# Designing a minibinder against a plant leucine-rich repeat protein

A tyrosine on an exposed β-strand is the landmark of this site. It belongs to our target, a leucine-rich repeat-containing N-terminal plant-type domain-containing protein from Mesangiospermae. Every structure here is a model of binder and target together, and every outcome is computed from such models rather than measured.

Target sequence: MTCRYIGPNNFSGTLPPELGNLVKLKTLYMDSCGLGGEIPSTFAKLTNMVNLWASDNPFSGKIPDFIGNWTQLTDLRFQGNSFEGPIPTSFSQLTSLSIL

Starting 80-residue minibinder: MDELEEAFKKMAEHFDDPELYKNEDGDRVFAVDSFRLILMNGDTALRVERPDAEDSELSEEEQMKLFTEMLKFFGEAVQQ

Modelled complex:
């Protein structure tokens, strides 16, 4: 069996920025999908988000500060990823948030 | 909301061997290979699933390319 892929540049299996176009979304479930890399900055537009489940993926980088502007967010599940750094201070605005 | 269902129809024209159906809960599903996009709650909820990849003949890297392309196309189709 010969591996076709040797290059290190292939797959984070990343979230495409175009998903930021789903501005009416209130709920996104994408646990254990094999998606990695950083959360795209276009997700700042998803200000109607109430539930985001993204656990058990190889996501990396920092948890984005813009999530603190998702004023309707009540359930954020990010456990089992490779995020670095602290939970953003902007999350203090989300007084009803349950975070994992 | 017909915009996301229209996006599913556009996706079906672009990807190989797609399935479009309603599941037992009446949610609209787009499926290609081991991936499913499920529209729920009047198209305000999206579930992305990757059930048992063992049924796929694609390598893990090929599956993740397909998955990323599928999500990208879906986001583009919604804009149109």
């Amino acid at each position: 069996m010969t591996c076709r892929y040797i290059g290190p540049n292939n797959f984070s299996g990343t979230l495409p920025p175009e998903l930021g176009n789903l501005v009416k979304l209130k709920t996104l479930y994408m646990d254990s999908c094999g998606l990695g890399g950083e959360i795209p900055s276009t997700f700042a537009k998803l200000t109607n988000m109430v539930n985001l489940w993204a656990s058990d993926n190889p996501f990396s980088g920092k948890i984005p500060d813009f999530i603190g502007n998702w004023t309707q967010l009540t359930d954020l599940r990010f456990q089992g990823n490779s995020f670095e750094g602290p939970i953003p201070t902007s999350f203090s605005q989300l007084t009803s948030l349950s975070i994992l | 909301m017909d915009e996301l269902e229209e996006a599913f129809k556009k996706m079906a024209e672009h990807f190989d061997d797609p399935e479009l159906y309603k599941n037992e809960d009446g949610d609209r599903v787009f499926a290609v290979d081991s991936f499913r996009l499920i529209l729920m709650n009047g198209d305000t909820a999206l579930r992305v699933e990757r059930p048992d990849a063992e049924d796929s003949e694609l390598s893990e890297e090929e599956q993740m390319k397909l998955f990323t392309e599928m999500l990208k196309f879906f986001g583009e189709a919604v804009q149109q």

The binder's fourth strand pairs with the target strand running from Thr27 to the landmark Tyr29. Its second helix lies across target Phe11, Pro16, Leu19, Leu22 and Leu35. Each trial makes substitutions in the best binder so far, called the baseline, and is compared with it.

## Trial 1: L71V, E76R, Q79R

On the binder's second helix, Leu71 contacts target Pro16, Leu19 and Leu35, Glu76 sits near the like-charged target Glu18, and Gln79 hydrogen-bonds to target Asn21. Predicted affinity is lower with these substitutions. Arg76 forms a salt bridge with Glu18, but Val71 falls short of Leu35 and Arg79 loses the hydrogen bond, which may outweigh the improved charge pairing.

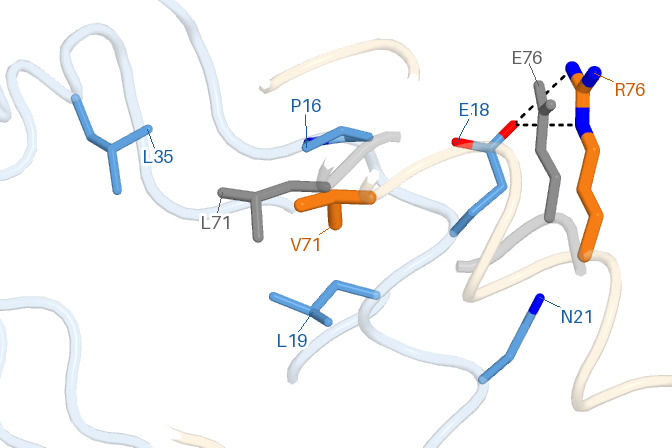
L71V and E76R, with old side chains gray, new ones orange, and target residues including Pro16, Glu18 and Leu35 blue. Only one of the repeated predictions is pictured each time, with dashes for its possible hydrogen bonds; a bond that most other predictions lack is treated as absent in the text.

## Trial 2: S34G, A45G, T68V

The binder's loop residue Ser34 has no steady partner, strand residue Ala45 meets target Thr27, and helical Thr68 grazes target Gly13, Thr14 and Pro16. Predicted affinity is essentially unchanged, so the baseline stays. Gly45 only brushes the target while Val68 settles against Gly13, perhaps an even trade.

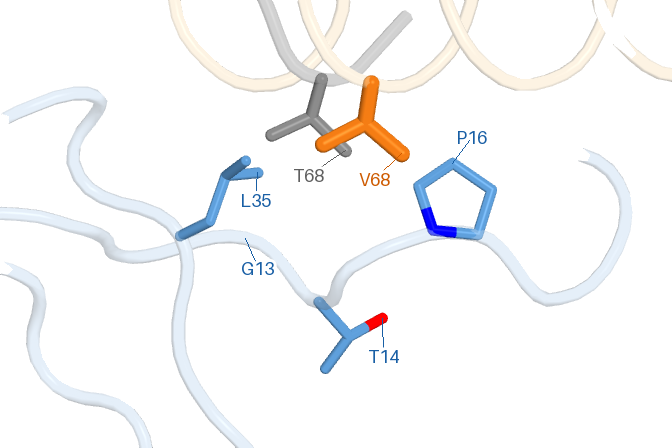
T68V beside target Gly13, Thr14 and Pro16.

## Trial 3: M40V, A45I, L46M

In the binder's sheet, Met40 touches target Tyr29, Ala45 touches target Thr27, and Leu46 lies against target Leu25 and Leu28. The result is a predicted loss. Val40 leaves Tyr29 as Ile45 reaches it, and Met46 exchanges Leu25 for target Leu19 and Leu22. Backbone pairing survives, suggesting that the cost lies in side-chain fit.

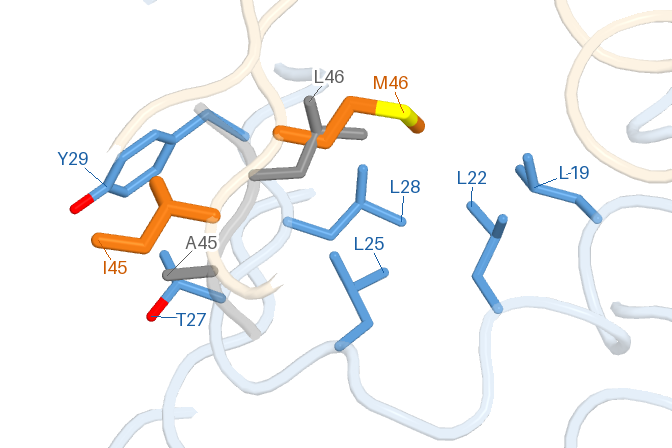
L46M and A45I with target Leu19, Leu22, Leu28 and Tyr29.

## Trial 4: M40I, A45H, T68Y

Binder Met40 and Ala45 rest against target Tyr29 and Thr27, respectively, while Thr68 skims the loop around target Thr14. The prediction hardly moves. His45 hydrogen-bonds to Thr27 and Tyr68 covers target Thr14, Leu15 and Pro16, but Ile40 loses Tyr29. These effects may cancel, and none of the substitutions is kept.

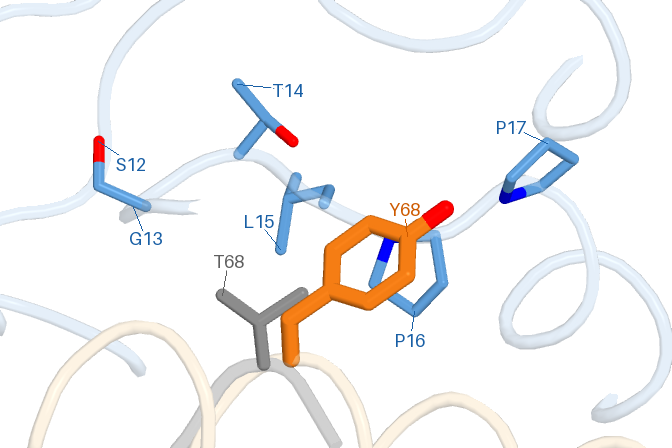
T68Y along the target stretch from Ser12 to Pro17.

## Trial 5: A45P, L46A, E61K

Binder Ala45 touches target Thr27, Leu46 makes backbone hydrogen bonds to target Thr27 and Tyr29, and helical Glu61 meets target Phe11. The combination is predicted to destabilize the complex severely. The binder cannot be placed reliably, so there are no new contacts to interpret. Proline is a plausible culprit, since it lacks an amide hydrogen and fits poorly within strands, but its effect is not isolated.

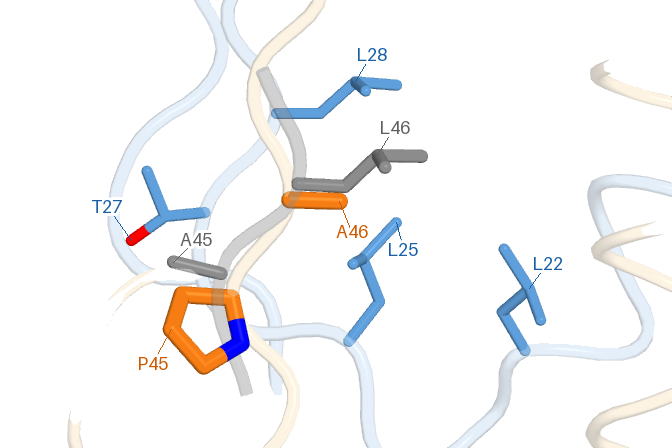
L46A and A45P, shown with target Leu25, Thr27 and Leu28.

## Trial 6: K65Y, L71Y

Binder Lys65, on the second helix, has no lasting target contact, whereas Leu71 fits among target Pro16, Leu19 and Leu35. A large predicted loss follows. Tyr65 reaches target Tyr5 and Phe11, and Tyr71 trades Leu35 for target Leu15. A rigid ring with a polar tip may be a poor match for the hydrophobic space that leucine occupies.

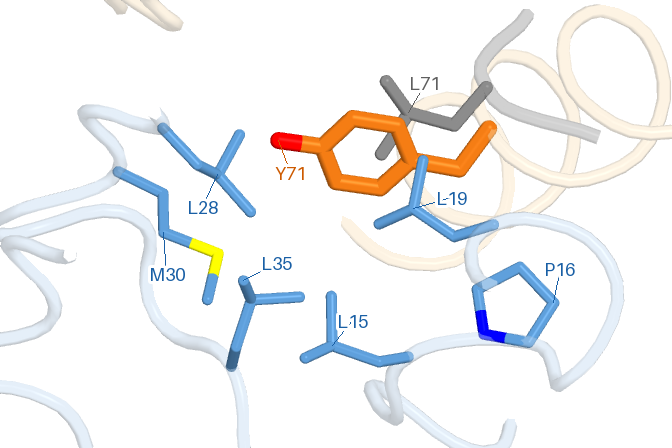
L71Y among target Leu15, Pro16, Leu19 and Leu35.

## Trial 7: E3D, E62W, G75H

Glu3, in the binder's first helix, forms a salt bridge with target Lys24. In the second helix, Glu62 has no steady partner and the backbone of Gly75 hydrogen-bonds to target Asn21. These substitutions are expected to reduce affinity. Neither Asp3 nor Trp62 engages the target, and His75 contacts target Asn21 and Leu22 without the hydrogen bond. Glycine may permit a close approach that histidine obstructs.

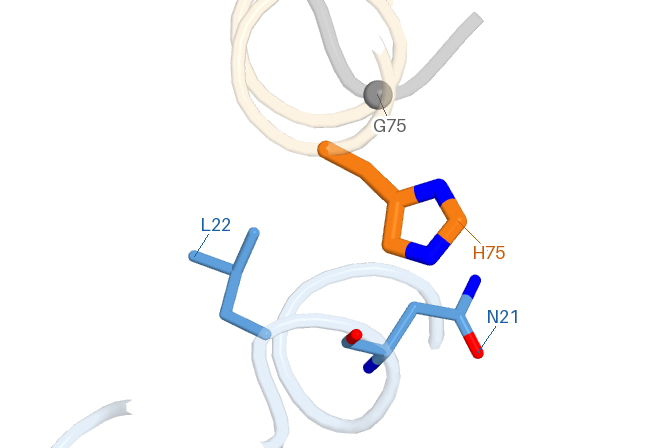
G75H near target Asn21 and Leu22, with the old binder laid onto the new pose.

## Trial 8: E61I, M64Y, Q79K

Along the binder's second helix, Glu61 meets target Phe11, Met64 covers target Gly13 and Gly34, and Gln79 hydrogen-bonds to target Asn21. Predicted affinity stays level, and the baseline is retained. Ile61 keeps Phe11, Tyr64 adds target Phe11 and Ser12, and Lys79 touches Asn21 without bonding. These positions appear to accept varied chemistry.

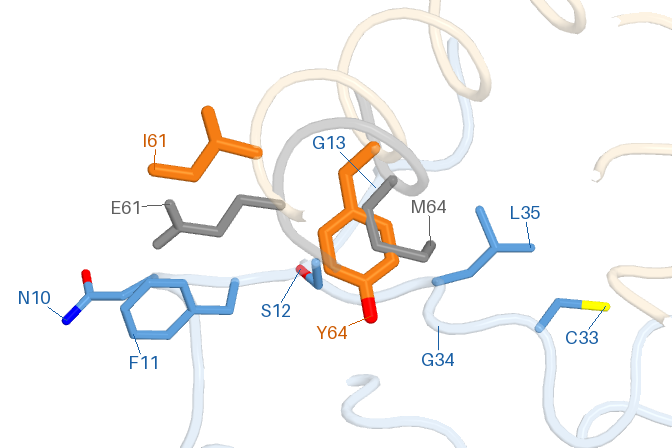
M64Y and E61I with target Phe11, Ser12, Gly13 and Gly34.

## Trial 9: R47I, L71S

The binder's strand residue Arg47 lies against target Tyr29, and Leu71 spans target Pro16, Leu19 and Leu35. The pair of substitutions is predicted to destabilize the complex. Ile47 still meets Tyr29, but Ser71 misses Leu35, and binder Met40 and Phe67 lose target Tyr29 and Cys33, respectively. A small polar serine probably covers the hydrophobic patch poorly.

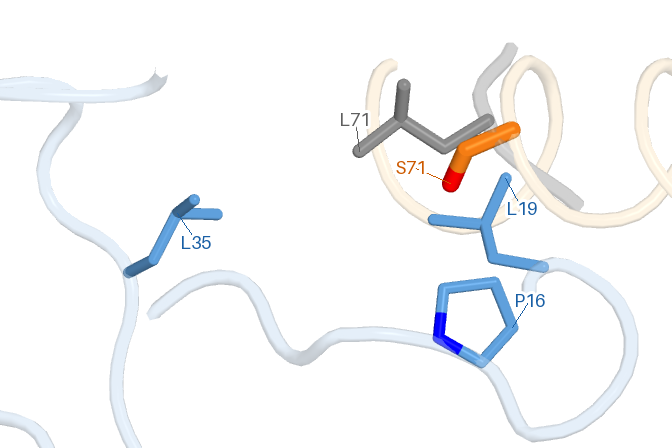
L71S facing target Pro16, Leu19 and Leu35.

## Trial 10: M64Q, Q79A

Binder Met64 lies over target Gly13 and Gly34, and Gln79 hydrogen-bonds to target Asn21. There is no clear predicted gain or loss, so the baseline stands. Gln64 shifts to target Phe11 and Ser12, bonding to the latter's backbone, while Ala79 simply touches Asn21. The hydrogen bond from Gln79 may be worth little, as is common where water competes.

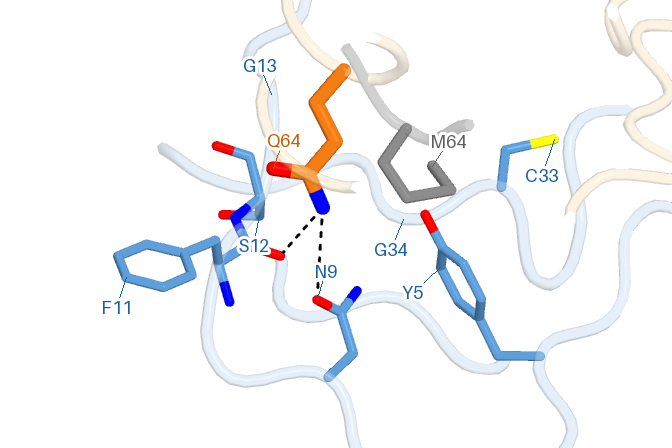
M64Q beside target Phe11, Ser12, Gly13 and Gly34.

## Trial 11: E3D, L46S, K72H

Binder Glu3 pairs with target Lys24, Leu46 contacts target Leu25 and Leu28, and helical Lys72 leans on target Pro16 and Glu18. Predicted affinity is much lower. No dependable bound arrangement emerges, so contacts cannot explain the result. A hydroxyl facing the target's leucines could be costly, although His72 may also contribute.

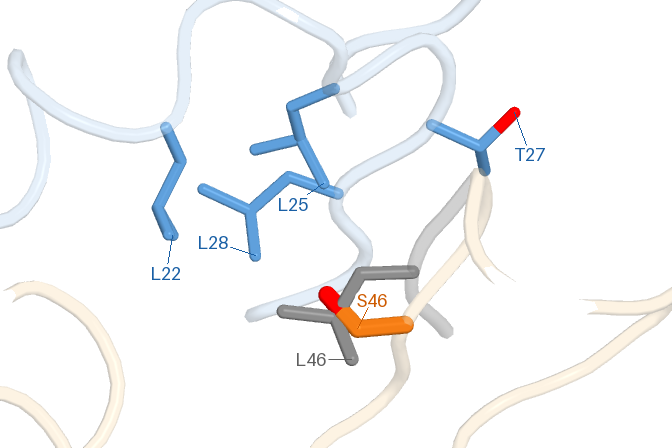
L46S, shown with target Leu22, Leu25 and Leu28.

## Trial 12: L46I, V48A, L71I

On the binder's pairing strand, Leu46 meets target Leu25 and Leu28, and Val48 meets target Met30 and Cys33. Helical Leu71 contacts target Pro16, Leu19 and Leu35. The substitutions are expected to reduce affinity sharply. Ile46 preserves its contacts, but Ala48 keeps only its backbone bond to target Tyr29, and Ile71 loses Leu35. Thinner hydrophobic packing on both strand and helix is the likely cause.

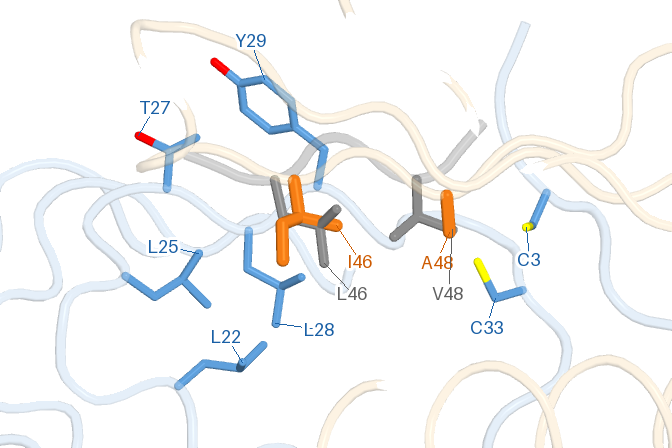
L46I and V48A with target Leu25, Leu28, Tyr29 and Cys33.

## Trial 13: V48F, F74R

Binder Val48 sits against target Met30 and Cys33, and helical Phe74 against target Leu22. This trial gives a predicted loss. Phe48 adds contact with target Cys3 and Leu28 and a backbone bond to Cys3, while Arg74 stays on Leu22. Placing a charge against leucine may be unfavorable, or the bulky Phe48 may shift the binder, whose salt bridge to target Lys24 disappears.

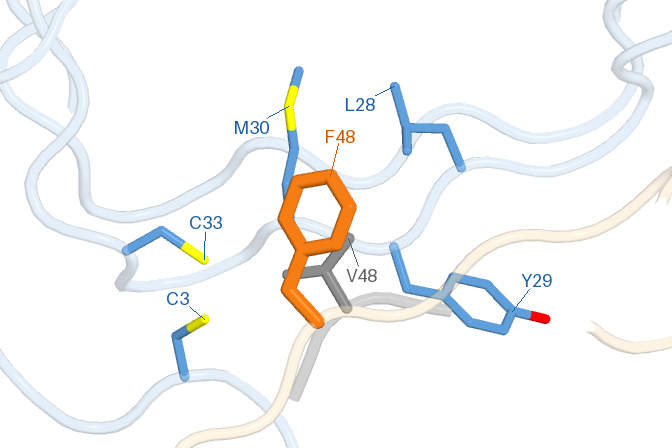
V48F among target Cys3, Leu28, Met30 and Cys33.

## Trial 14: E3D, L46A

Binder Glu3 bridges to target Lys24, and the side chain of Leu46 touches target Leu25 and Leu28. Predicted affinity is about the same, and neither substitution is kept. Those side-chain contacts vanish, yet Ala46 retains the backbone bonds to target Thr27 and Tyr29.

Strand pairing thus seems to matter more here than the leucine or the salt bridge. By inference, the large predicted losses in trials 5 and 11 involve their other substitutions: A45P or E61K, and L46S or K72H.

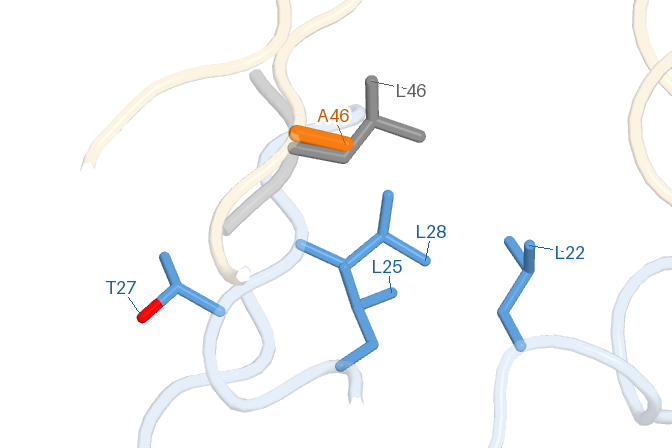
L46A opposite target Leu25, Thr27 and Leu28.

## Trial 15: G42P, V48L

Binder Gly42 lies in a loop with no steady target contact. Val48 bonds through its backbone to target Tyr29 and touches target Met30 and Cys33. The substitutions are predicted to stabilize the complex, and both enter the baseline.

Leu48 keeps Tyr29 and Met30 but not Cys33, Pro42 stays off the target, and binder Leu46 loses target Leu25. The contacts alone do not explain the gain. Proline may stiffen the loop leading into the pairing strand, or leucine may fit Met30 better.

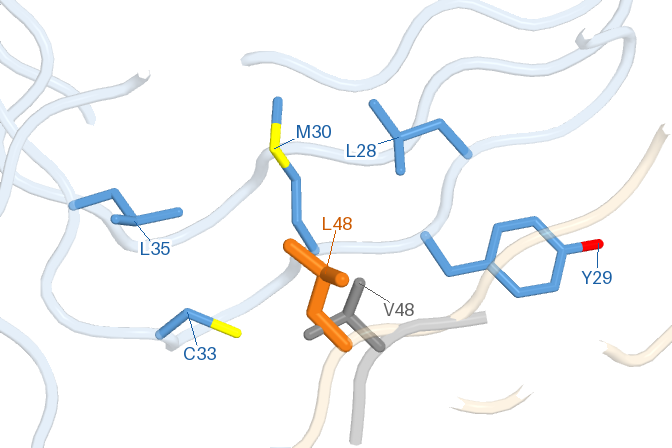
V48L with target Tyr29, Met30 and Cys33.

## Trial 16: R47L, A53Y, L71Y

In the new baseline, Arg47 touches target Tyr29, loop residue Ala53 has no regular partner, and Leu71 meets target Pro16 and Leu19. Predicted affinity falls steeply. Leu47 adds target Met1 and Thr2, Tyr71 adds target Leu15, and Tyr53 remains unengaged. Binder Leu48, however, loses both target Met30 and its backbone bond to Tyr29. Together with trial 6, this suggests that tyrosine at position 71 disturbs the fit, though neither trial isolates it.

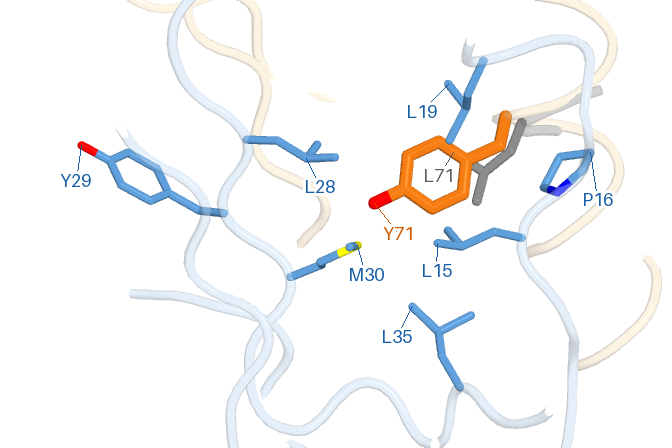
L71Y with target Leu15, Pro16, Leu19, Tyr29 and Met30.

## Trial 17: E49V, A53F

Neither Glu49, at the end of the binder's pairing strand, nor Ala53, in the following loop, holds a steady target contact. Replacing them is expected to reduce affinity. Val49 and Phe53 find no partner either, and binder Thr68 loses a hydrogen bond that it makes in the baseline to the backbone of target Thr14. The cause is unclear and may be indirect.

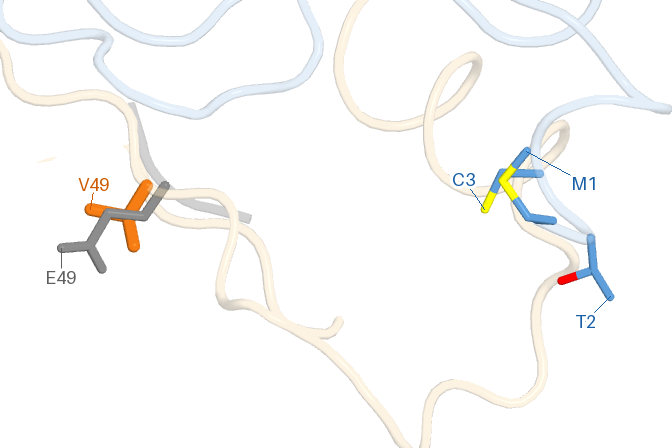
E49V, shown with target Met1, Thr2 and Cys3.

## Trial 18: R50V, V78I

The binder's loop residue Arg50 brushes target Cys33, and helical Val78 rests on target Leu22. The predicted loss is large. Val50 makes fuller contact with Cys33 and Ile78 keeps Leu22, while the bond from binder Thr68 to target Thr14 again disappears. These modest differences do not readily explain the size of the effect.

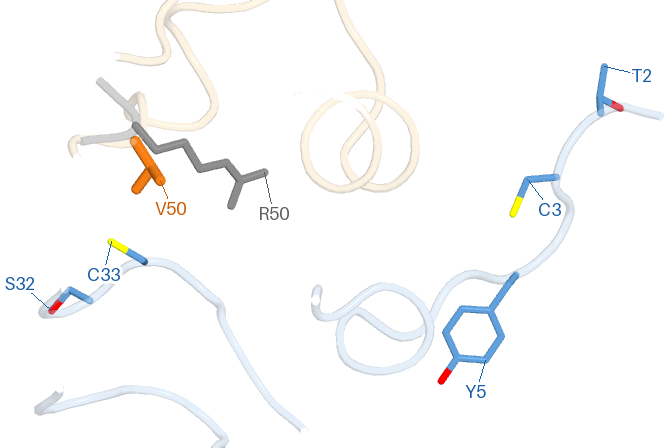
R50V near target Cys3, Ser32 and Cys33.

## Trial 19: E6K, N41D, Q79A

Binder Glu6, in the first helix, and Asn41, in the third strand, lack steady target contacts, while Gln79 hydrogen-bonds to target Asn21. The set is expected to enhance affinity and is carried forward.

Lys6 and Asp41 stay off the target, and Ala79 touches Asn21 without the bond. Elsewhere, binder Leu4 gains target Leu22, Leu71 regains target Leu35, and the salt bridge to target Lys24 is lost. Q79A also appears in the neutral trial 10, so the altered charges may help by adjusting how the binder sits, but no single substitution can be credited.

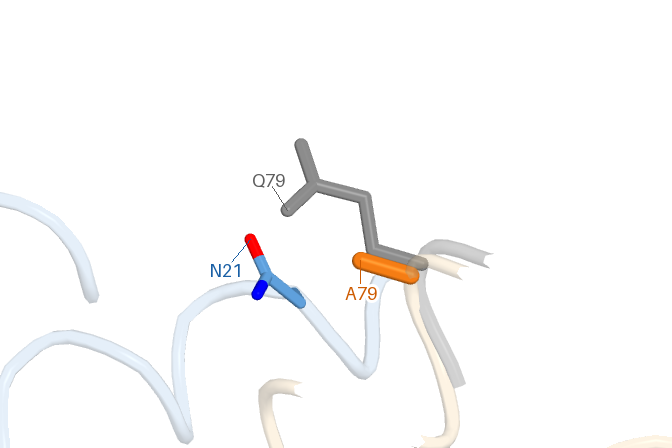
Q79A beside target Asn21.

## The final design: E6K, N41D, G42P, V48L, Q79A

The best design overall combines the substitutions of trials 15 and 19. Its predicted affinity is higher than that of the starting binder, and its interface is modeled with confidence.

Final sequence: MDELEKAFKKMAEHFDDPELYKNEDGDRVFAVDSFRLILMDPDTALRLERPDAEDSELSEEEQMKLFTEMLKFFGEAVAQ

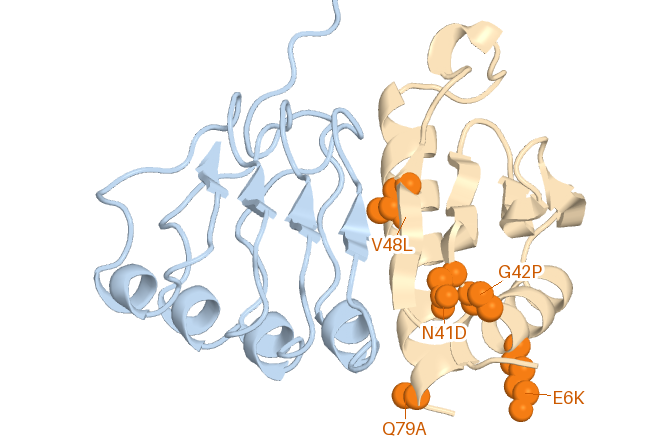
The whole final complex, with the target pale blue, the binder pale orange, and side chains that differ from the start as orange spheres.

## What this target wants from a binder

The predictions favor an intact pairing strand, with the backbones of binder Thr44, Leu46 and Leu48 bonded along target Lys26, Thr27 and Tyr29. A medium-sized aliphatic side chain seems to suit position 48, facing target Met30, and the best design combines leucine there with proline at loop position 42. Position 46 accepts leucine or alanine, while binder Met40 and Arg47 supply long side chains against target Tyr29.

On the second helix, the predictions favor Leu71 against target Pro16, Leu19 and Leu35. Every design that replaces it fares worse, though always with other substitutions present. They also support keeping hydrophobic Phe74 and Val78 beside target Leu22, and the small Gly75 beside target Asn21. Binder positions 64, 68 and 79 are more permissive, and the salt bridge to target Lys24 appears dispensable.

The changes to avoid, judging from combinations with predicted losses, are proline within the pairing strand, polar or charged groups against the target's leucines, smaller, β-branched or aromatic residues at position 71, and added hydrophobic bulk that finds no partner. Extra contacts do not by themselves bring a predicted gain, so judge each substitution by how well strand and helix fit the target together.